The starting design was a helical minibinder of 69 residues, set against the FMN-binding protein MioC from Echinimonadaceae.

Target sequence: MKKIQILCGTMLGGTEYVADMLNDALTNQGLESQVHMEFEQISDLAEPDSFWLVCTSTHGAGDLPDNIEPLLEYLQARPDLRHIKYDVIGIGDRSYDTFNQAAQTLDEELEQCGAVRLSEPLLIDVQEDPLPEEPALNWLTDWYNTHVYQDCE

Starting design: MSERERRAERRREFAKALFQLLKAIKDPETQLRILERLLDAAIARGDEDAVRVVKAAYVRLDEAEGRRR

Backbone model:
Amino acid sequence: MKKIQILCGTMLGGTEYVADMLNDALTNQGLESQVHMEFEQISDLAEPDSFWLVCTSTHGAGDLPDNIEPLLEYLQARPDLRHIKYDVIGIGDRSYDTFNQAAQTLDEELEQCGAVRLSEPLLIDVQEDPLPEEPALNWLTDWYNTHVYQDCE
Amino acid sequence: MSERERRAERRREFAKALFQLLKAIKDPETQLRILERLLDAAIARGDEDAVRVVKAAYVRLDEAEGRRR
């Protein structure tokens, strides 16, 4: 994988903070990565050797944050994404029935487009982890050692 | 416990207390106004730990906004 596309869904910019921390960590490891908050030309992100990292909260009664709704619409048109590898990070609160539903919805839609998930989705519960960037960065360390460092050996 | 671990624990404790306060307020406009003022103050004094905690509270409000049951 050559370029990591962090696809960030957020209502108030809170989840963008976590995405920025992930992007900084990847860049510090020498990887090319970018955080996306606007999704006007999603097909441009589906370049060969791209990896998609979804990082999103959940809005309302299980809905996607407004800014990332265009990704759902794009995926529902069933583009061919068999060349895309991805992983999913959801940030949620387990006191709600719709805990991390947006992340799970995007995971299901990506799979339906033929994209290949490398790891189990990370579903963060802010009740357990009041600083959600901590479990996200711990996950990224393991992810890097498993999927990136191994490629360099 | 190292000093780095002690700082991290203090940040987590502060984050929990801040979010409990925000939940007790319940009014989204008031919650956001409080966070904006806390963030501005933390930035002005160069308090990087406080900035992290306030930004984490924004993450938690992302989950709470629009959640009516």

Binder helix 3 supplied most of the interface. Its D62 hydrogen-bonded to target T10 and the backbone of L12, its V59 sat against target G14, I91 and P132, and its K55, A56 and R60 met target Y17, L131 and V126, respectively. From helix 1, R12 formed a salt bridge with target E134. All structures and binding changes described here were predicted computationally, and none was confirmed by measurement.

The variant E65->W/R69->I left predicted affinity essentially unchanged. Binder E65 had only grazed target M11, H59 and G60, whereas tryptophan rested on target L12. Isoleucine gave up the salt bridge from R69 to target D97. These effects may have cancelled, or both may have been minor. The starting design remained the parent sequence, the best so far and the basis for further changes.

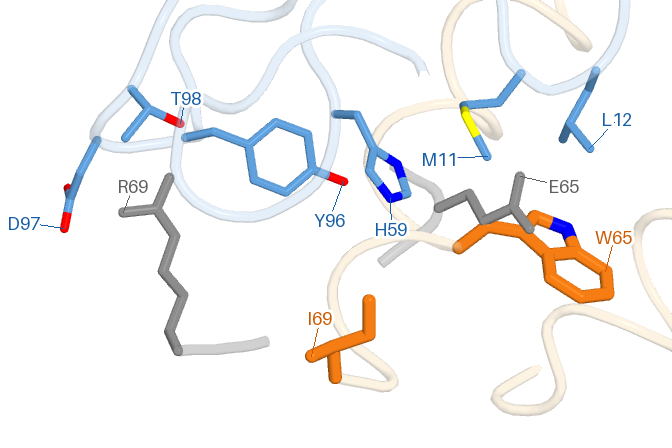
E65->W/R69->I near target L12, H59 and D97, with old side chains in gray, new ones in orange and target residues in blue. Dashes in these pictures mark polar contacts in a single prediction; the text follows the consensus of the predictions, so the two can differ.

R60->L/D62->Q was disfavored by the calculation, which found no reliable binding pose. Binder R60 had lain against target V126, and D62 against target L12 and S57. Glutamine can still form hydrogen bonds but lacks aspartate's charge, which may matter beside the target loop's backbone NH groups.

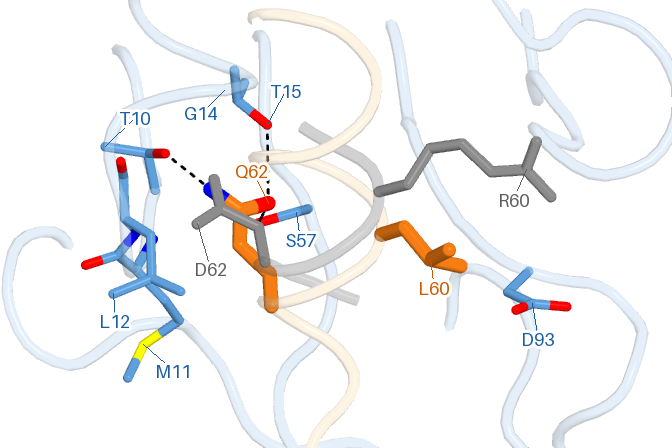
R60->L/D62->Q with target T10, M11, L12, S57 and D93.

With K55->L/V59->L/D62->G, the modelled interface deteriorated and the binder's placement became uncertain. Glycine removed the side chain that had bonded to target T10, while the leucines altered the residues facing target Y17 and G14. Any of these changes could have been responsible.

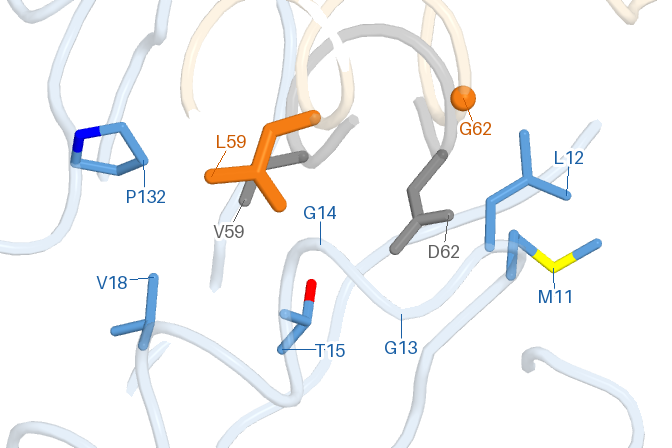
V59->L/D62->G beside target M11 through T15, V18 and P132.

Predicted affinity fell for V53->W/L61->W/D62->L, again without a dependable pose. Binder V53 and L61 had been marginal to target L131 and L12, so the tryptophans added bulk at the rim. Leucine resembles aspartate in shape but cannot accept its hydrogen bonds.

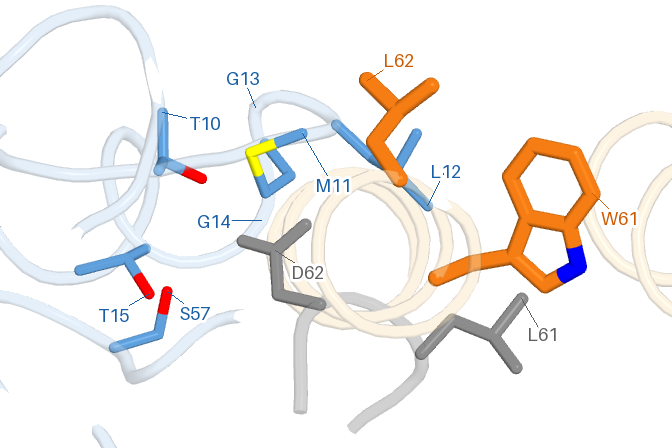
L61->W/D62->L, overlaid on the parent's pose, near target T10 through T15 and S57.

R60->L/D62->W brought a predicted loss and no trustworthy arrangement of the two chains. Besides replacing the arginine on target V126, it put a large indole where a small carboxylate had met target T10 and L12, a probable mismatch in both size and polarity.

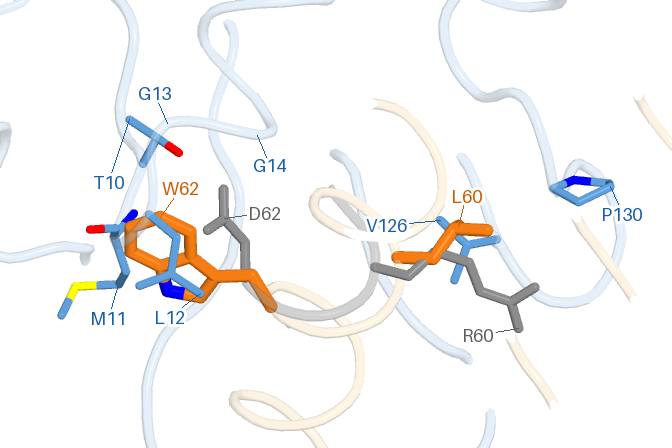
R60->L/D62->W, overlaid on the parent's pose, with target T10 through G14 and V126.

R52->M/D62->N was computed to be unfavorable, and its pose was unresolved. Binder R52 had only brushed target Y17, L131 and E133. Since asparagine nearly matches aspartate in size, the result suggested that position 62 needed the charge itself, although a cost from methionine could not be excluded.

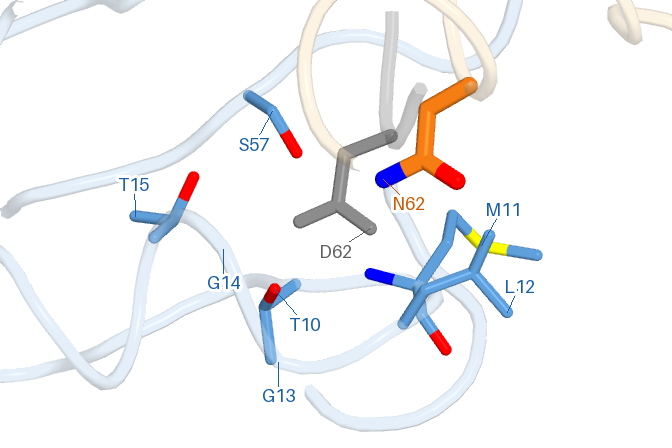
D62->N beside target T10 through T15 and S57.

For L61->R/D62->Y, predicted affinity dropped and no clear docking emerged. Arginine replaced a leucine at the fringe of target L12 and brought positive charge near a loop that seemed to prefer an anion. Tyrosine's bulky ring was presumably a poor substitute for the carboxylate. None of these variants displaced the parent sequence.

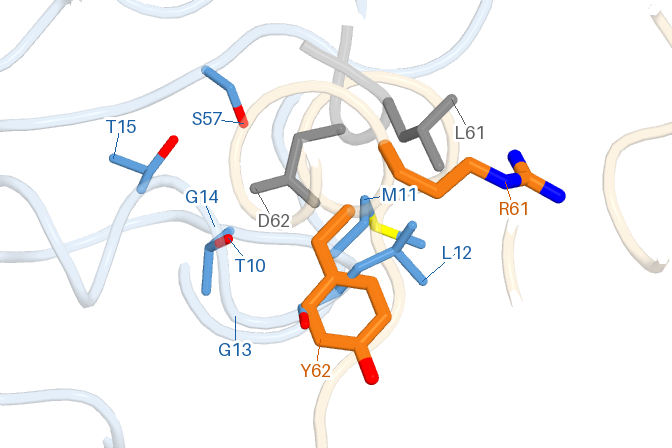
L61->R/D62->Y, overlaid on the parent's pose, near target T10 through T15 and S57.

K55->Y/E63->V produced a predicted gain and became the parent sequence. Tyrosine kept lysine's contact with target Y17, now offering an aromatic ring. Binder E63 had touched target G92 and hydrogen-bonded to the backbone of T58. Valine lost that bond but nestled against target I91, G92, D93 and V126, while binder V59 lost contact with I91. A compact nonpolar group plausibly suited this partly hydrophobic patch better than an acid near target D93, though the changes were not tested separately.

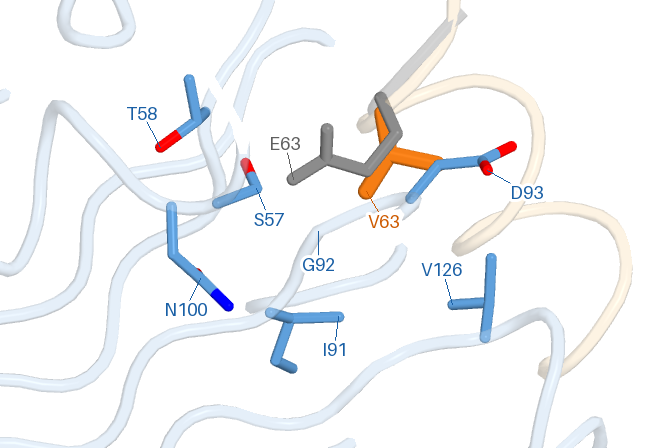
E63->V among target T58, I91, G92, D93 and V126.

The modelled interface improved with A8->L/D62->E/R68->P, and all three changes were carried forward. In the parent sequence, D62 had bonded to target T10, T15 and the loop backbone between them. Glutamate kept the charge and much of that network, and its longer side chain also bonded to target S57 and lay against M11 and L12. Binder L8 just reached target E134, and proline gave up the contact of R68 with target A61. Elsewhere, binder A15 settled onto target L131 and binder V51 onto target Y17. The extra reach at 62 was a likely, but not isolated, contributor.

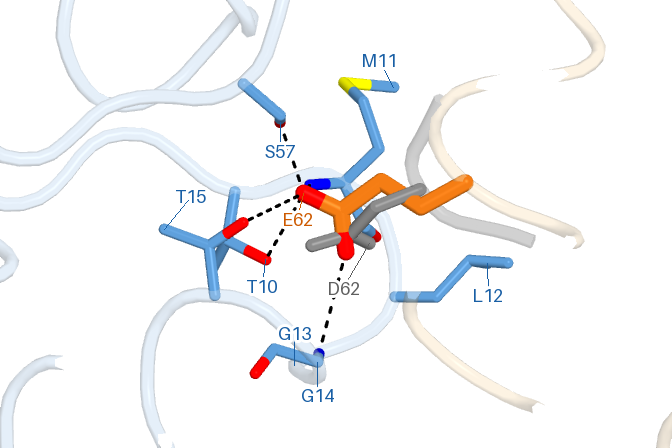
D62->E with target T10 through T15 and S57.

A56->V/E62->I caused a large predicted loss, leaving no credible pose. Isoleucine could make none of glutamate's hydrogen bonds to target T10, T15, S57 or the loop backbone. Valine also added a branch where alanine had fitted against target L131.

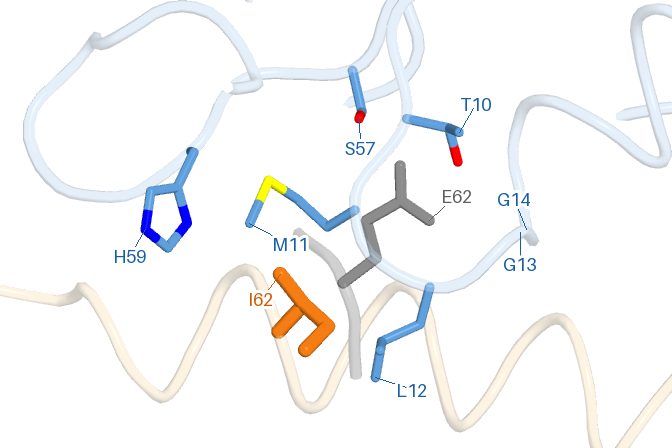
E62->I beside target T10 through G14, S57 and H59.

A56->Q/E65->Y was strongly disfavored by the calculation, and the pose became indeterminate even with E62 intact. Binder E65 had formed a backbone-to-backbone hydrogen bond with target G60. Since position 65 had earlier accepted tryptophan, crowding of target L131 by the long, polar glutamine seemed the likelier cause.

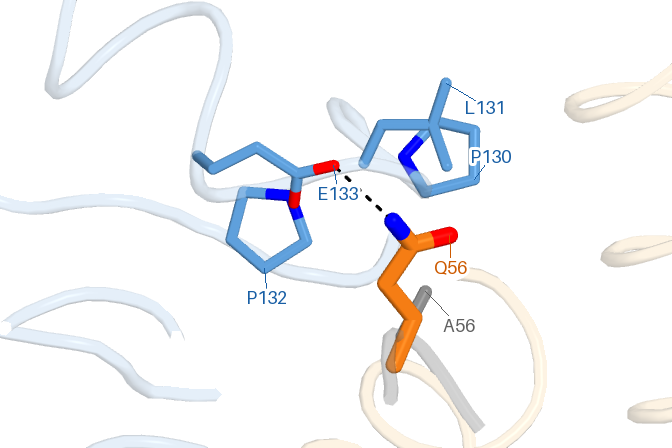
A56->Q next to target P130, L131, P132 and E133.

Predicted affinity rose with K16->R/E65->P, which became the parent sequence. Arginine rested on target P130, as lysine had. Proline traded the backbone bond with target G60 for packing on target Y96. Proline rings often sit well against aromatic side chains, and this one may also have stiffened the loop after helix 3, but its share of the gain was unknown.

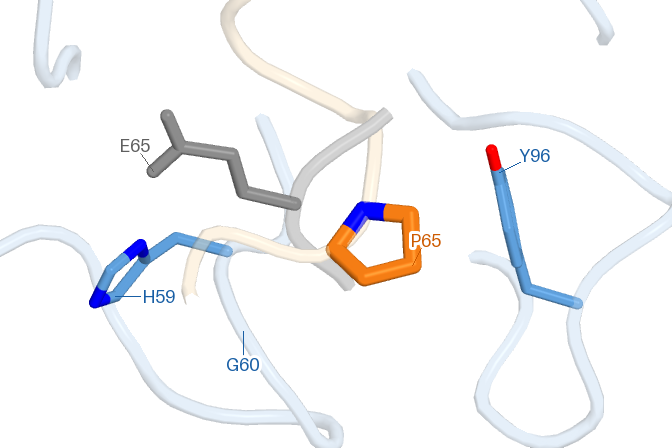
E65->P with target H59, G60 and Y96.

I34->T/A41->L/R60->A was computed to be unfavorable. Binder positions 34 and 41, in helix 2, had no lasting contact with the target before or after, so any effect from them was probably through the binder's fold. Alanine could not reach target V126 as the long arginine had, and binder V51 also left target Y17.

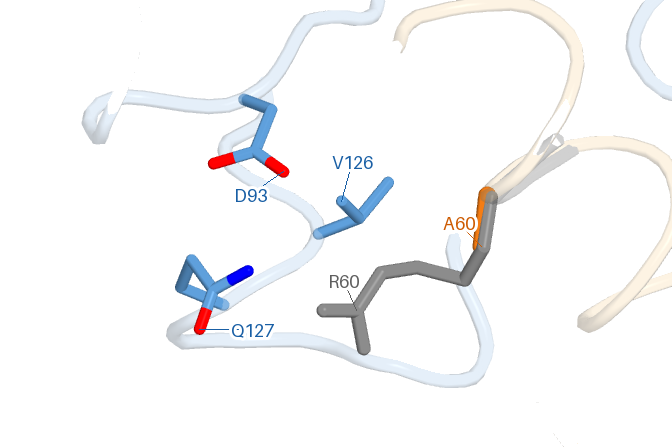
R60->A near target D93, V126 and Q127.

With A15->V/V59->A/R60->A, the modelled interface deteriorated sharply. Valine at 15 added target P130 to its contact with L131. However, alanine at 59 kept target G14 and lost P132, and alanine at 60 scarcely reached target V126. The salt bridge from binder R11 to target E134 disappeared, as did the contact of binder V51 with target Y17. Trimming two neighboring side chains probably left helix 3 underpacked.

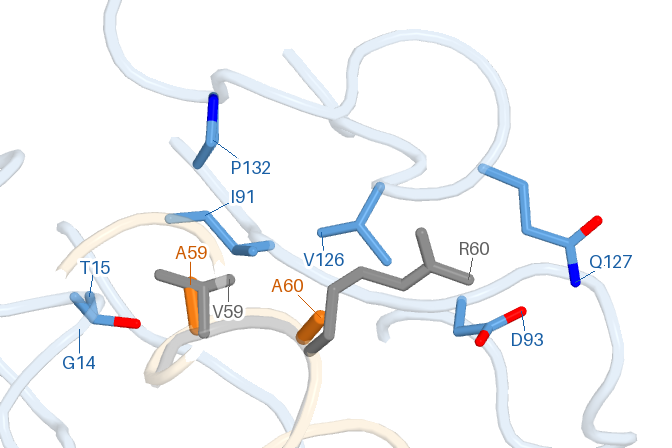
V59->A/R60->A with target G14, I91, V126 and P132.

Predicted affinity fell steeply for R11->S/Y58->D/E62->D. Serine lost the salt bridge to target E134 and most of the contact with L131. Aspartate at 62 still bonded to the backbone of target M11 and L12, but no longer to T10, T15 or S57. D58, replacing a loosely engaged tyrosine, met target L12 and bonded to the backbone of G14, so the two acids may have competed for one loop. Binder R12 and R52 moved onto target L131 as binder A15 left it. Aspartate at 62 had supported a pose in earlier parents, so its shorter reach was probably only part of the cause.

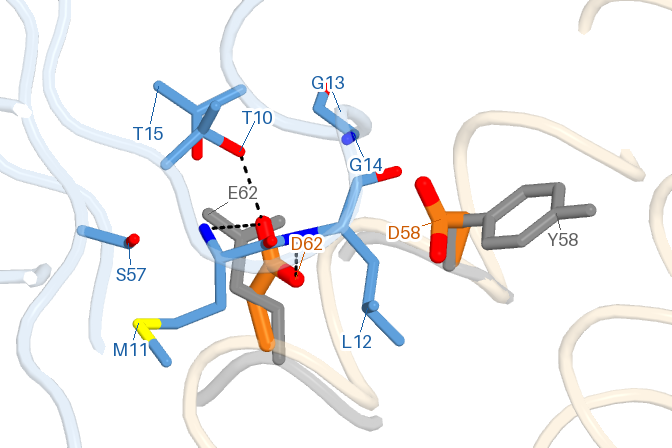
Y58->D/E62->D beside target T10 through T15 and S57.

R12->N/R16->M/R60->L gave a predicted loss. Asparagine gave up the salt bridge to target E134 and the contact with P130, while methionine and leucine only skimmed target P130 and V126. Binder F19 came onto target P130, but binder A15 and V51 lost target L131 and Y17. Removing three arginines probably cost both reach and attraction to this acidic surface. A pose survived here with R60->L, hinting that the earlier lost poses owed more to position 62.

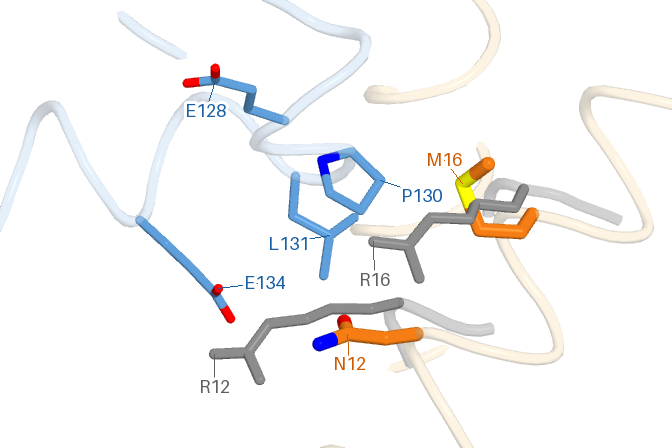
R12->N/R16->M with target E128, P130, L131 and E134.

The best design overall carried A8->L/K16->R/K55->Y/D62->E/E63->V/E65->P/R68->P. It showed a large predicted gain over the start and a confidently modelled interface, in which binder R52 also formed a salt bridge with target E133 and binder L32 touched target L12.

Final design: MSERERRLERRREFARALFQLLKAIKDPETQLRILERLLDAAIARGDEDAVRVVYAAYVRLEVAPGRPR

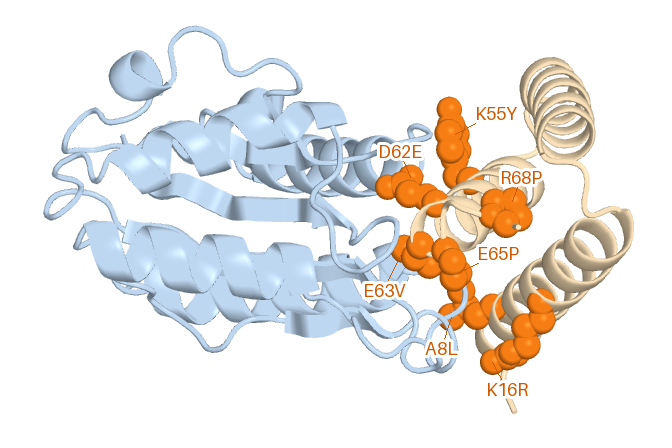
The whole final complex, with the target in pale blue, the binder in pale orange and side chains that differ from the start as orange spheres.

For this target, the predictions favor above all a carboxylate at binder position 62, preferably glutamate, reaching target T10, T15, S57 and the backbone of the T10 to T15 loop. Every variant with a neutral residue there lost its pose, although each carried other changes too. Around that anchor, they favor compact nonpolar side chains: alanine at 56 against target L131, valine at 59 against target G14 and P132, and valine at 63 against target I91 and G92. Tyrosine at 55 on target Y17 and proline at 65 on target Y96 both came with predicted gains. Arginines fit the rim, with binder R11, R12 and R52 pairing with target E134 and E133, and binder R16 and R60 covering target P130 and V126. The calculations argue against enlarging position 56, shrinking 59 or 60, stripping those arginines, or adding a second acid at 58, though each of these was seen only in combination with other changes.